# Reshaping a nanobody interface with a Chlorobium DUF306 protein

The target was a DUF306 domain-containing protein from Chlorobium, or possibly one domain of it: MSKMVHDMNIHGWLDYRRFAVLLLSMLLLASGCSQQLSKPEQRKPLINTTWRAVEINGSRVMFLPGQKLDVSLVLYASGYIRGYTGCNSFMGSYSRTADLLRLTPADRTEMACSPVIMAREREFIKALRQVARYEISGAVLKLFSKDGSKVLELIAVRAS

The starting binder was a nanobody of 121 residues: QVQLQESGGGLVQPGGSLRLSCAASGRISSTDPMSWFRQAPGKEREFVAVAFGRGRGTFYADSVQGRFTVSRDDAKNTVYLQMNSLKPEDTAVYYCAILPWENSPNFKDYWGQGTQVTVSA

Backbone model:
């Protein structure tokens, strides 16, 4: 009768469907890596990646009212940087040797935003200027000051 | 929509000087940064200098600081690169570019065709 079907639906399903469930789980993980970020993540390149700031000196970066774009940084192969502070666009340069990194934000636009956004702009620009070293793990970029403190954490923005 | 044309390249001895010009045709703003880049054979294109706009500053790569001067004439939509104390390592094709602020309404990069600068001993 169907009482053993309940066992097969739970455990019998696992017995001869056990490889199917495990294969489906692995297939879903492998084929579902698009948005899941559970795929074996290849290390994103430092260069030509759009990095979105998620942490400044240990404080989480929130998307604030009146903000148009994410707080961001891009390093170009040419040694140029561009980005957005949450209020203003900025440009500058960088130099890199192995994991040593120096960022030089040179100038930015002069829009006025709310005091909270302007304070975060100042903290972000200050943190950029303190960077001495970087590490990348998957889609996460960590930036460290000379004393070893993590001053920024950023994530790679997925292209639409 | 915007086209850039470099001129003023050529052959020069070490220690010499050249002045590059880049004329923009089409609609540009006096607040758009105007930049110079260069590419030597077999190397990546590298940043040289930028003039951020009227009333703002300039910025230079370390390798050219103190030797090169970028300037602009907004009435002519033209950016200049005065290159002094030229060295063999300055040999490259020099490109001008308009790289707008990221929050500009028309966020699009424009590049010129390039002008050759050769510094030979």
């Amino acid at each position: 009768m169907s009482k053993m079907v309940h066992d097969m639906n739970i455990h019998g399903w696992l017995d001869y469907r056990r490889f199917a469930v495990l294969l489906l789980s692995m297939l879903l993980l492998a084929s579902g890596c698009s948005q899941q970020l559970s795929k074996p993540e290849q290390r994103k390149p430092l260069i030509n990646t759009t990095w979105r700031a998620v942490e400044i000196n240990g404080s989480r970066v929130m998307f604030l009212p009146g903000q148009k774009l994410d707080v961001s940084l891009v390093l170009y192969a040419s040694g140029y940087i561009r980005g957005y502070t949450g209020c203003n666009s900025f440009m500058g340069s960088y130099s890199r040797t192995a994991d040593l990194l120096r960022l030089t934000p040179a100038d930015r636009t002069e829009m006025a935003c709310s005091p909270v956004i302007m304070a975060r702009e100042r903290e972000f620009i200050k943190a950029l200027r303190q960077v001495a070293r970087y590490e990348i793990s998957g889609a996460v970029l960590k930036l460290f000051s000379k004393d070893g403190s993590k001053v920024l954490e950023l994530i790679a923005v997925r292209a639409s | 929509q915007v086209q850039l044309q470099e001129s003023g390249g050529g052959l020069v001895q070490p220690g010499g000087s050249l002045r590059l010009s880049c004329a923009a045709s089409g609609r540009i703003s006096s607040t758009d940064p105007m930049s110079w880049f260069r590419q030597a054979p077999g190397k990546e294109r590298e940043f040289v200098a930028v003039a951020f706009g009227r009333g703002r500053g300039t910025f230079y790569a370390d390798s050219v600081q103190g030797r090169f001067t970028v300037s602009r004439d907004d009435a002519k939509n033209t950016v200049y690169l005065q290159m002094n104390s030229l060295k063999p390592e300055d040999t490259a094709v020099y490109y001008c570019a308009i790289l707008p602020w990221e929050n500009s309404p028309n966020f699009k990069d424009y590049w010129g065709q390039g002008t050759q600068v050769t510094v030979s001993a």

All structures and outcomes described here came from computation, and none from experiment. Residues are numbered sequentially along each chain, without an antibody numbering scheme.

The site lay mostly on the target's strands. Target residues Y80, R82, Y84, S89 and M91 faced the nanobody's CDR3 loop, while a neighboring patch that included S93, A106 and D107 faced CDR2. CDR1 reached target M91, and the framework met target S78, Y80 and R102.

## CDR3 along the target's strands

The first round introduced L99P+E102D into CDR3, and the variant scored far below the starting design. Binder L99 had rested against target Y80, while E102 had touched target G83 and hydrogen-bonded through its backbone to target S89. The variant could not be placed reliably on the target, and the two mutations' effects could not be separated.

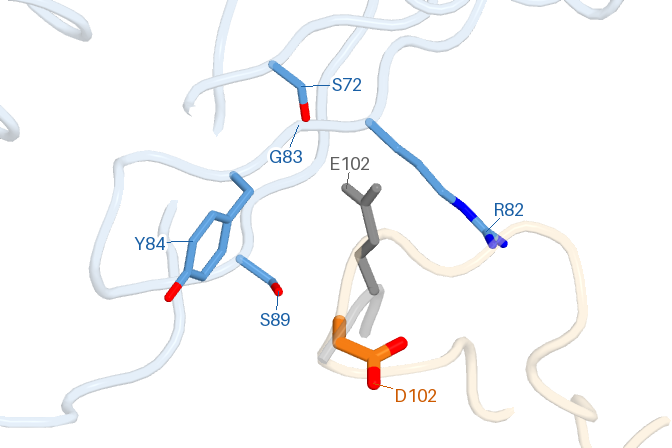
E102D is shown near target R82, G83 and S89, with the old side chain gray, the new one orange and target residues blue. Each close-up shows one of several predicted models, with close polar atoms joined by dashes; the discussion ignores those that don't recur across predictions.

With E102P alone, predicted affinity was higher than at the start. Proline kept the contact with target G83 and added close contacts with target R82 and S89, although the backbone hydrogen bond was lost. Its ring may have repaid that loss by fitting the surface and stiffening the loop. This variant became the current lead.

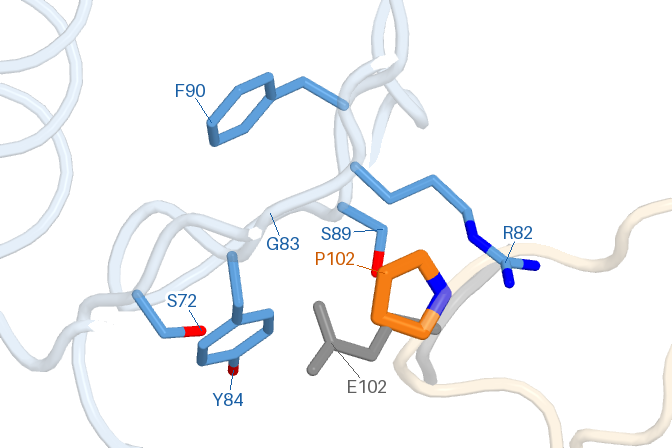
E102P is shown beside target R82, G83 and S89.

W101V+P102S came next and was strongly disfavored by the calculation. Binder W101 had spread across target S89, F90 and M91 and reached R108 and T109, but the variant had no dependable binding geometry. Valine offers much less surface than tryptophan, and serine is more flexible than proline, so either could have contributed.

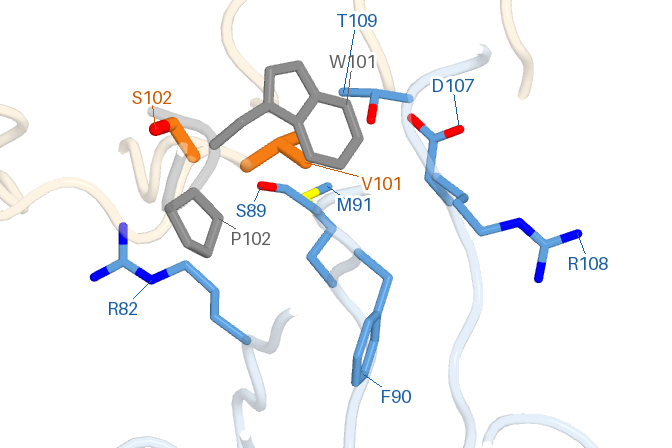
W101V+P102S is shown with target R82, S89, M91 and R108.

P100S left predicted affinity about the same, and the current lead was kept. Serine preserved the backbone hydrogen bond to target R82, though neighboring W101 lost touch with target D107. A bond made by the main chain can survive a side-chain swap, which may explain the tolerance.

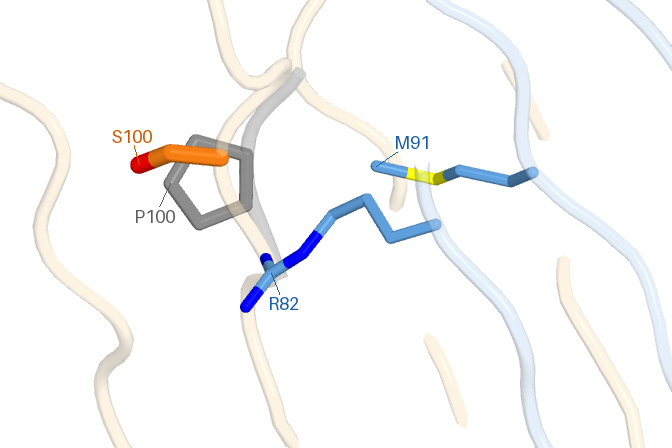
P100S is shown near target R82 and M91.

The L99F variant was expected to be a much weaker binder. Leucine had lain against target Y80, whereas phenylalanine yielded no convincing complex. Pairing two aromatic rings can look attractive, but this space probably could not take a larger, more rigid side chain.

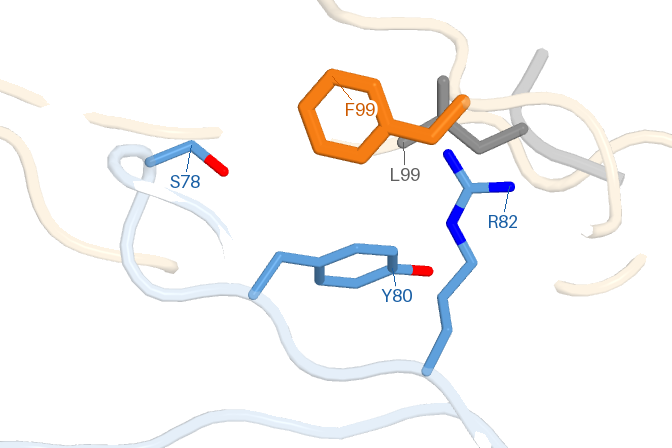
L99F is shown with target S78, Y80 and R82.

Farther along CDR3, N103D was expected to enhance affinity and joined E102P in the current lead. Like asparagine, aspartate leaned on target Y84 and hydrogen-bonded to target S89 through both backbone and side chain, so the contacts did not explain the gain. One possibility was a longer-range attraction between the new negative charge and nearby target K68.

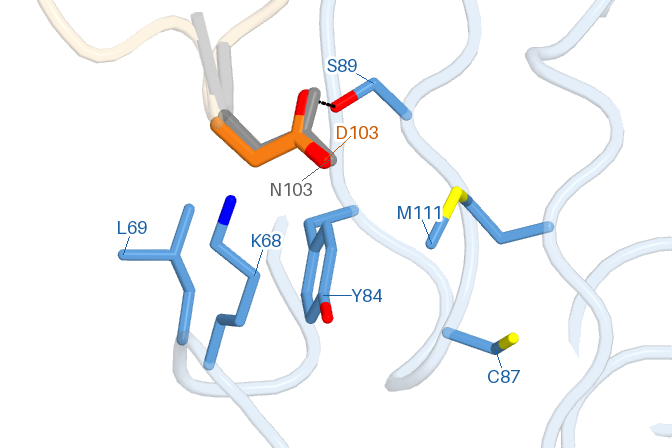
N103D is shown among target K68, Y84 and S89.

## The surface around target M91 and D107

In CDR1, P33W scored far below the current lead. Tryptophan retained proline's contact with target M91, reached target G92 and hydrogen-bonded to target D107, and new contacts also appeared elsewhere. However, binder F47 left target Y80, binder F52 left target M91, and binder R56 lost its hydrogen bond to the backbone of target R108. The bulky ring seemed to have gained its contacts by shifting the rest of the interface.

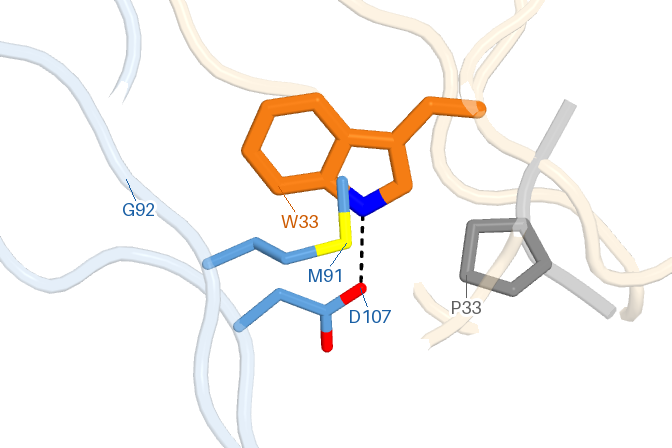
P33W is shown against target M91, G92 and D107.

The following round combined CDR2 and CDR3 mutations in G57P+P100A, which the calculation favored. Glycine had made no lasting contact, but proline settled against target D107 and may also have steadied CDR2. Alanine maintained the backbone hydrogen bond to target R82. Neither mutation was tested alone, so the credit belonged to the pair, and both entered the current lead.

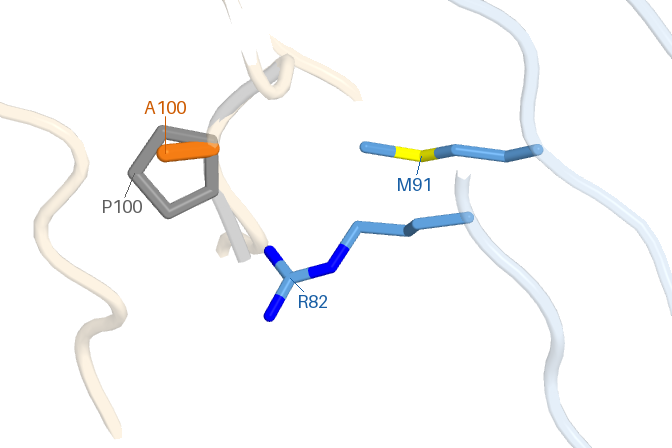
P100A is shown beside target R82 and M91.

Predicted affinity was lower for V50L+P57N, both in CDR2. Leucine reached target M91 where valine had had no steady partner, and asparagine replaced proline's packing against target D107 with a hydrogen bond. The cost may have come from crowding by leucine or from losing proline's rigidity, and the pair was dropped.

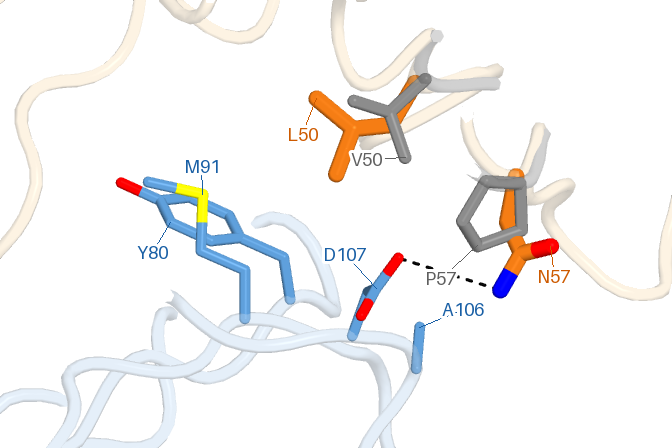
V50L+P57N is shown with target Y80, M91, A106 and D107.

On its own, P57I was expected to reduce affinity sharply. Isoleucine still touched target D107, but binder F52 came away from target M91 and A106, and binder R56 lost its salt bridge to target D107. This suggested that position 57 mattered partly through how it positioned its neighbors in the loop.

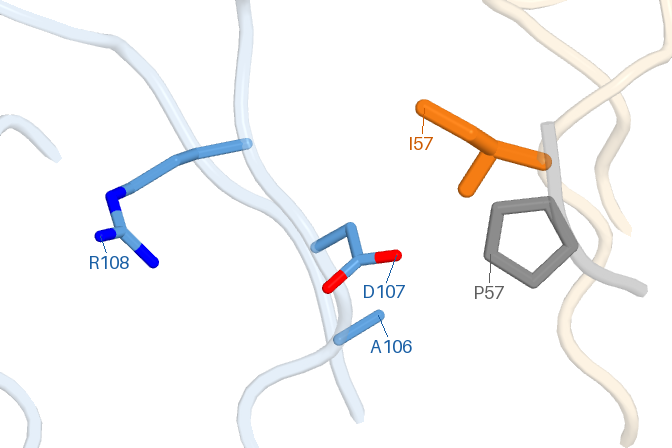
P57I is shown near target A106, D107 and R108.

## CDR3 beside target R82 and S89

The calculation strongly disfavored P102E+D103G. In the current lead, these binder residues together covered target R82, G83, Y84 and S89; after the mutations, no reliable arrangement emerged. Removing a proline while adding a glycine plausibly loosened the loop, and glycine had no side chain to offer target S89.

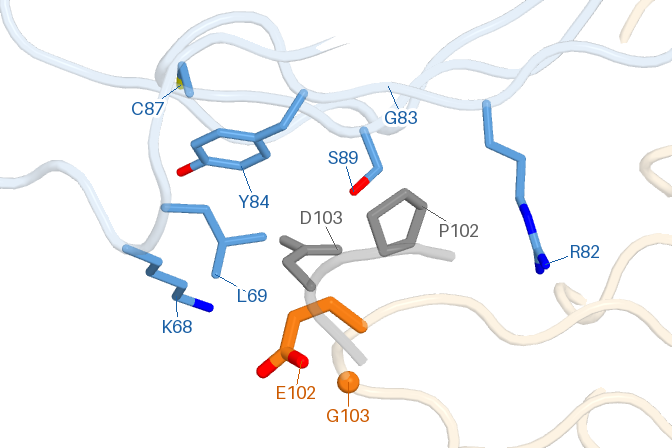
P102E+D103G is laid onto the earlier design's pose, near target R82, Y84 and S89.

A100Y gave a much lower predicted affinity. The backbone hydrogen bond to target R82 persisted, leaving no explanation in the contacts. Since proline, serine and alanine had all been accommodated, tyrosine was perhaps simply too large.

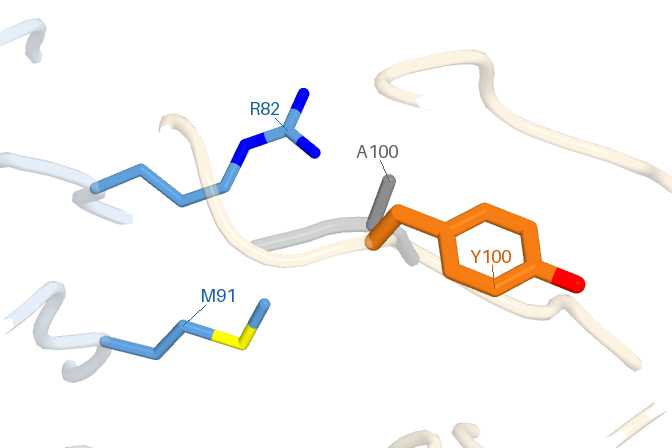
A100Y is shown with target R82 and M91.

P102E+D103N restored the starting residues at both positions and scored far below the current lead. Glutamate touched target G83 but lacked proline's contacts with target R82 and S89. Asparagine kept the hydrogen bonds to target S89 but no longer rested on target Y84. The result agreed with the earlier rounds in which E102P and N103D had each been favored.

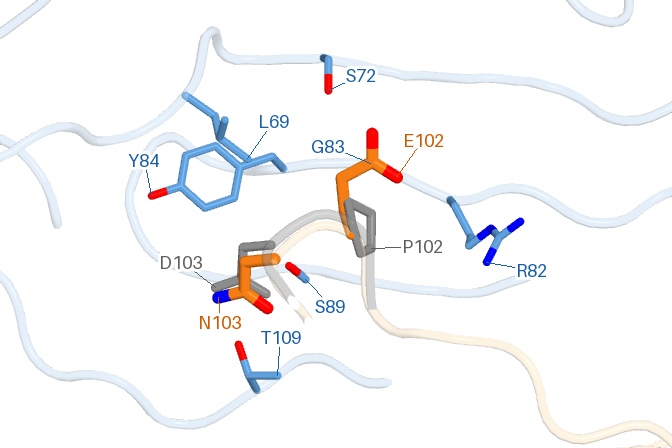
P102E+D103N is shown beside target R82, G83, Y84 and S89.

## Aromatic and aliphatic contacts across the site

The CDR2 mutation F59Q was expected to make a far weaker binder. Phenylalanine had lain across target G92, S93, T104 and A106. Glutamine still touched G92 and A106 and formed hydrogen bonds to S93 and the T104 backbone, while binder P57 lost contact with target D107. Polar groups must shed water to form such bonds, which probably made them a poor trade for the flat ring.

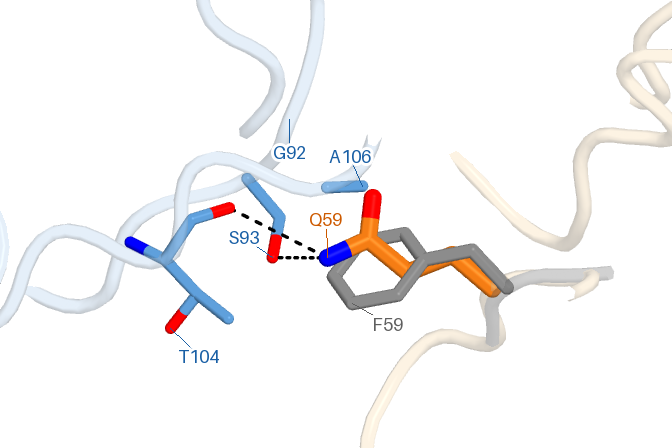
F59Q is shown over target G92, S93, T104 and A106.

In CDR3, F107G lowered predicted affinity. The ring had rested against target R82, whereas glycine made no sustained contact, and binder P57 again parted from target D107. Aromatic rings pair well with arginine's flat, charged end, so losing that partner was a plausible cost.

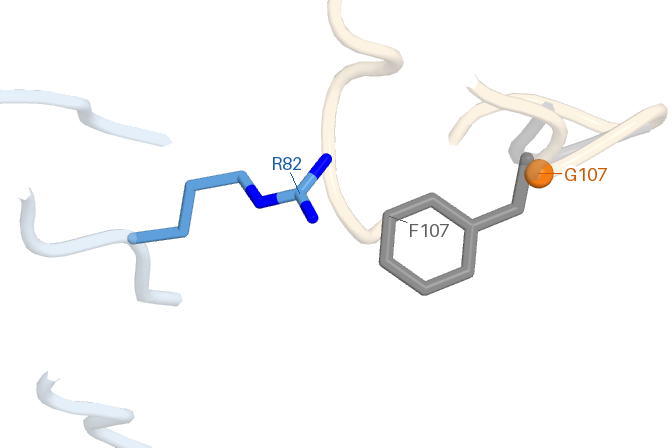
F107G is shown next to target R82.

F52Y added a hydroxyl group in CDR2 and was heavily disfavored by the calculation. Phenylalanine had fitted among target M91, A106 and D107, but the tyrosine variant's placement was uncertain. There may have been neither room nor a hydrogen-bonding partner for the hydroxyl.

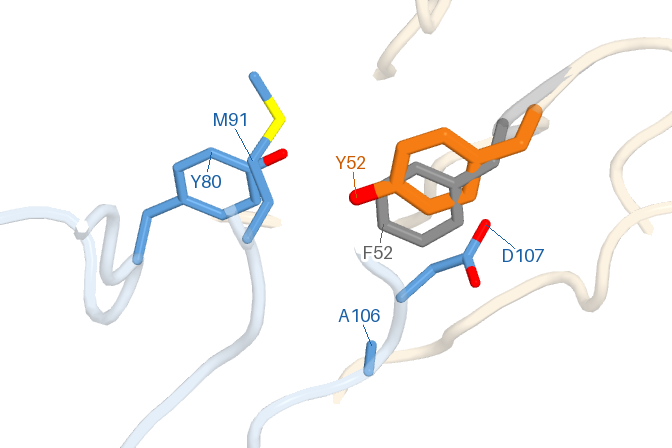
F52Y is overlaid on the earlier design's pose, with target M91, A106 and D107.

For F59M+L99Y, predicted affinity fell far below that of the current lead. Binder F59 had covered the patch around target G92, and L99 by now touched target M91 as well as Y80. No trustworthy complex was obtained. Both positions had been sensitive to single mutations, so either change could have been responsible.

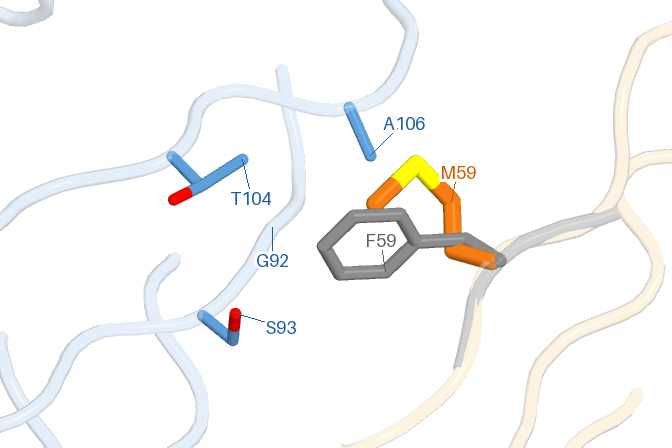
F59M is laid onto the earlier design's pose, beside target G92, S93, T104 and A106.

L99R was expected to reduce affinity greatly. Leucine's fit against target Y80 and M91 gave way to a model with no well-defined binding mode. A long, positively charged side chain probably suited neither this largely nonpolar space nor the nearby target R82.

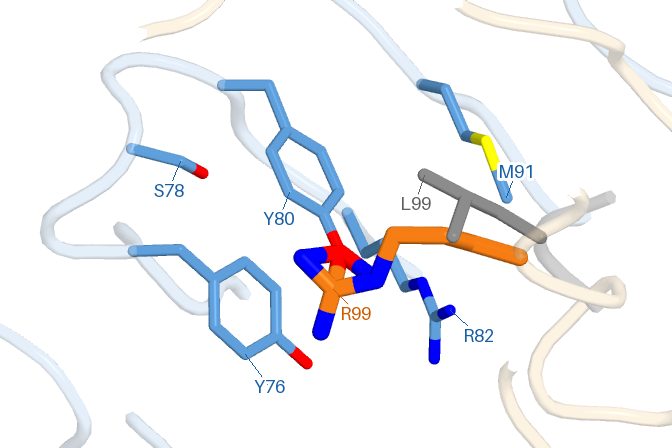
L99R is overlaid on the earlier design's pose, near target Y80, R82 and M91.

## The interface as a whole

The best design carried G57P+P100A+E102P+N103D: QVQLQESGGGLVQPGGSLRLSCAASGRISSTDPMSWFRQAPGKEREFVAVAFGRGRPTFYADSVQGRFTVSRDDAKNTVYLQMNSLKPEDTAVYYCAILAWPDSPNFKDYWGQGTQVTVSA

It was expected to be a much stronger binder than the starting nanobody, and its interface was modelled with confidence.

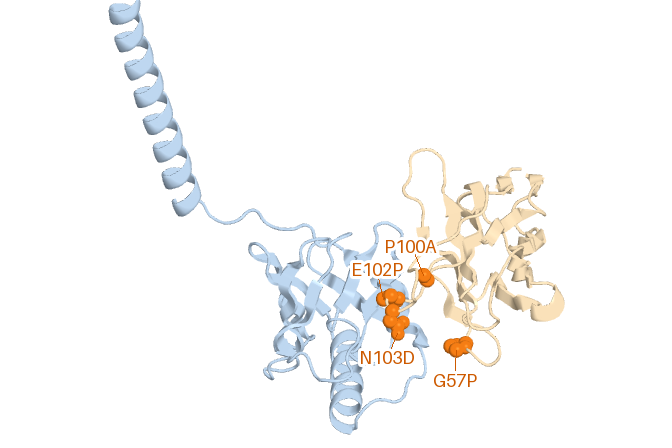
The final complex is shown with the target pale blue, the binder pale orange and the side chains that differ from the start as orange spheres.

The predictions favored a binder that covered the target's strands with closely fitted nonpolar side chains: leucine at 99 against target Y80 and M91, and phenylalanines at 52, 59 and 107. Binder W101 also made broad contact, although it was never mutated alone. In the loops, they favored proline at 102, aspartate at 103 beside target Y84 and S89, a small residue at 100, and proline at 57, which had been gained together with A100.

Other contacts were present in both the starting and final designs but went untested. Binder F37 and F47 lay by target S78 and Y80, and salt bridges joined binder R56 to target D107 and E110, binder D62 to target R102, and binder D109 to target R82.

The predictions argued against large rings at binder positions 33, 99 and 100, arginine at 99, isoleucine at 57, a hydroxyl on F52, and removing the ring at 59 or 107. They also gave little reason to pursue a new contact or hydrogen bond at the expense of packing already in place.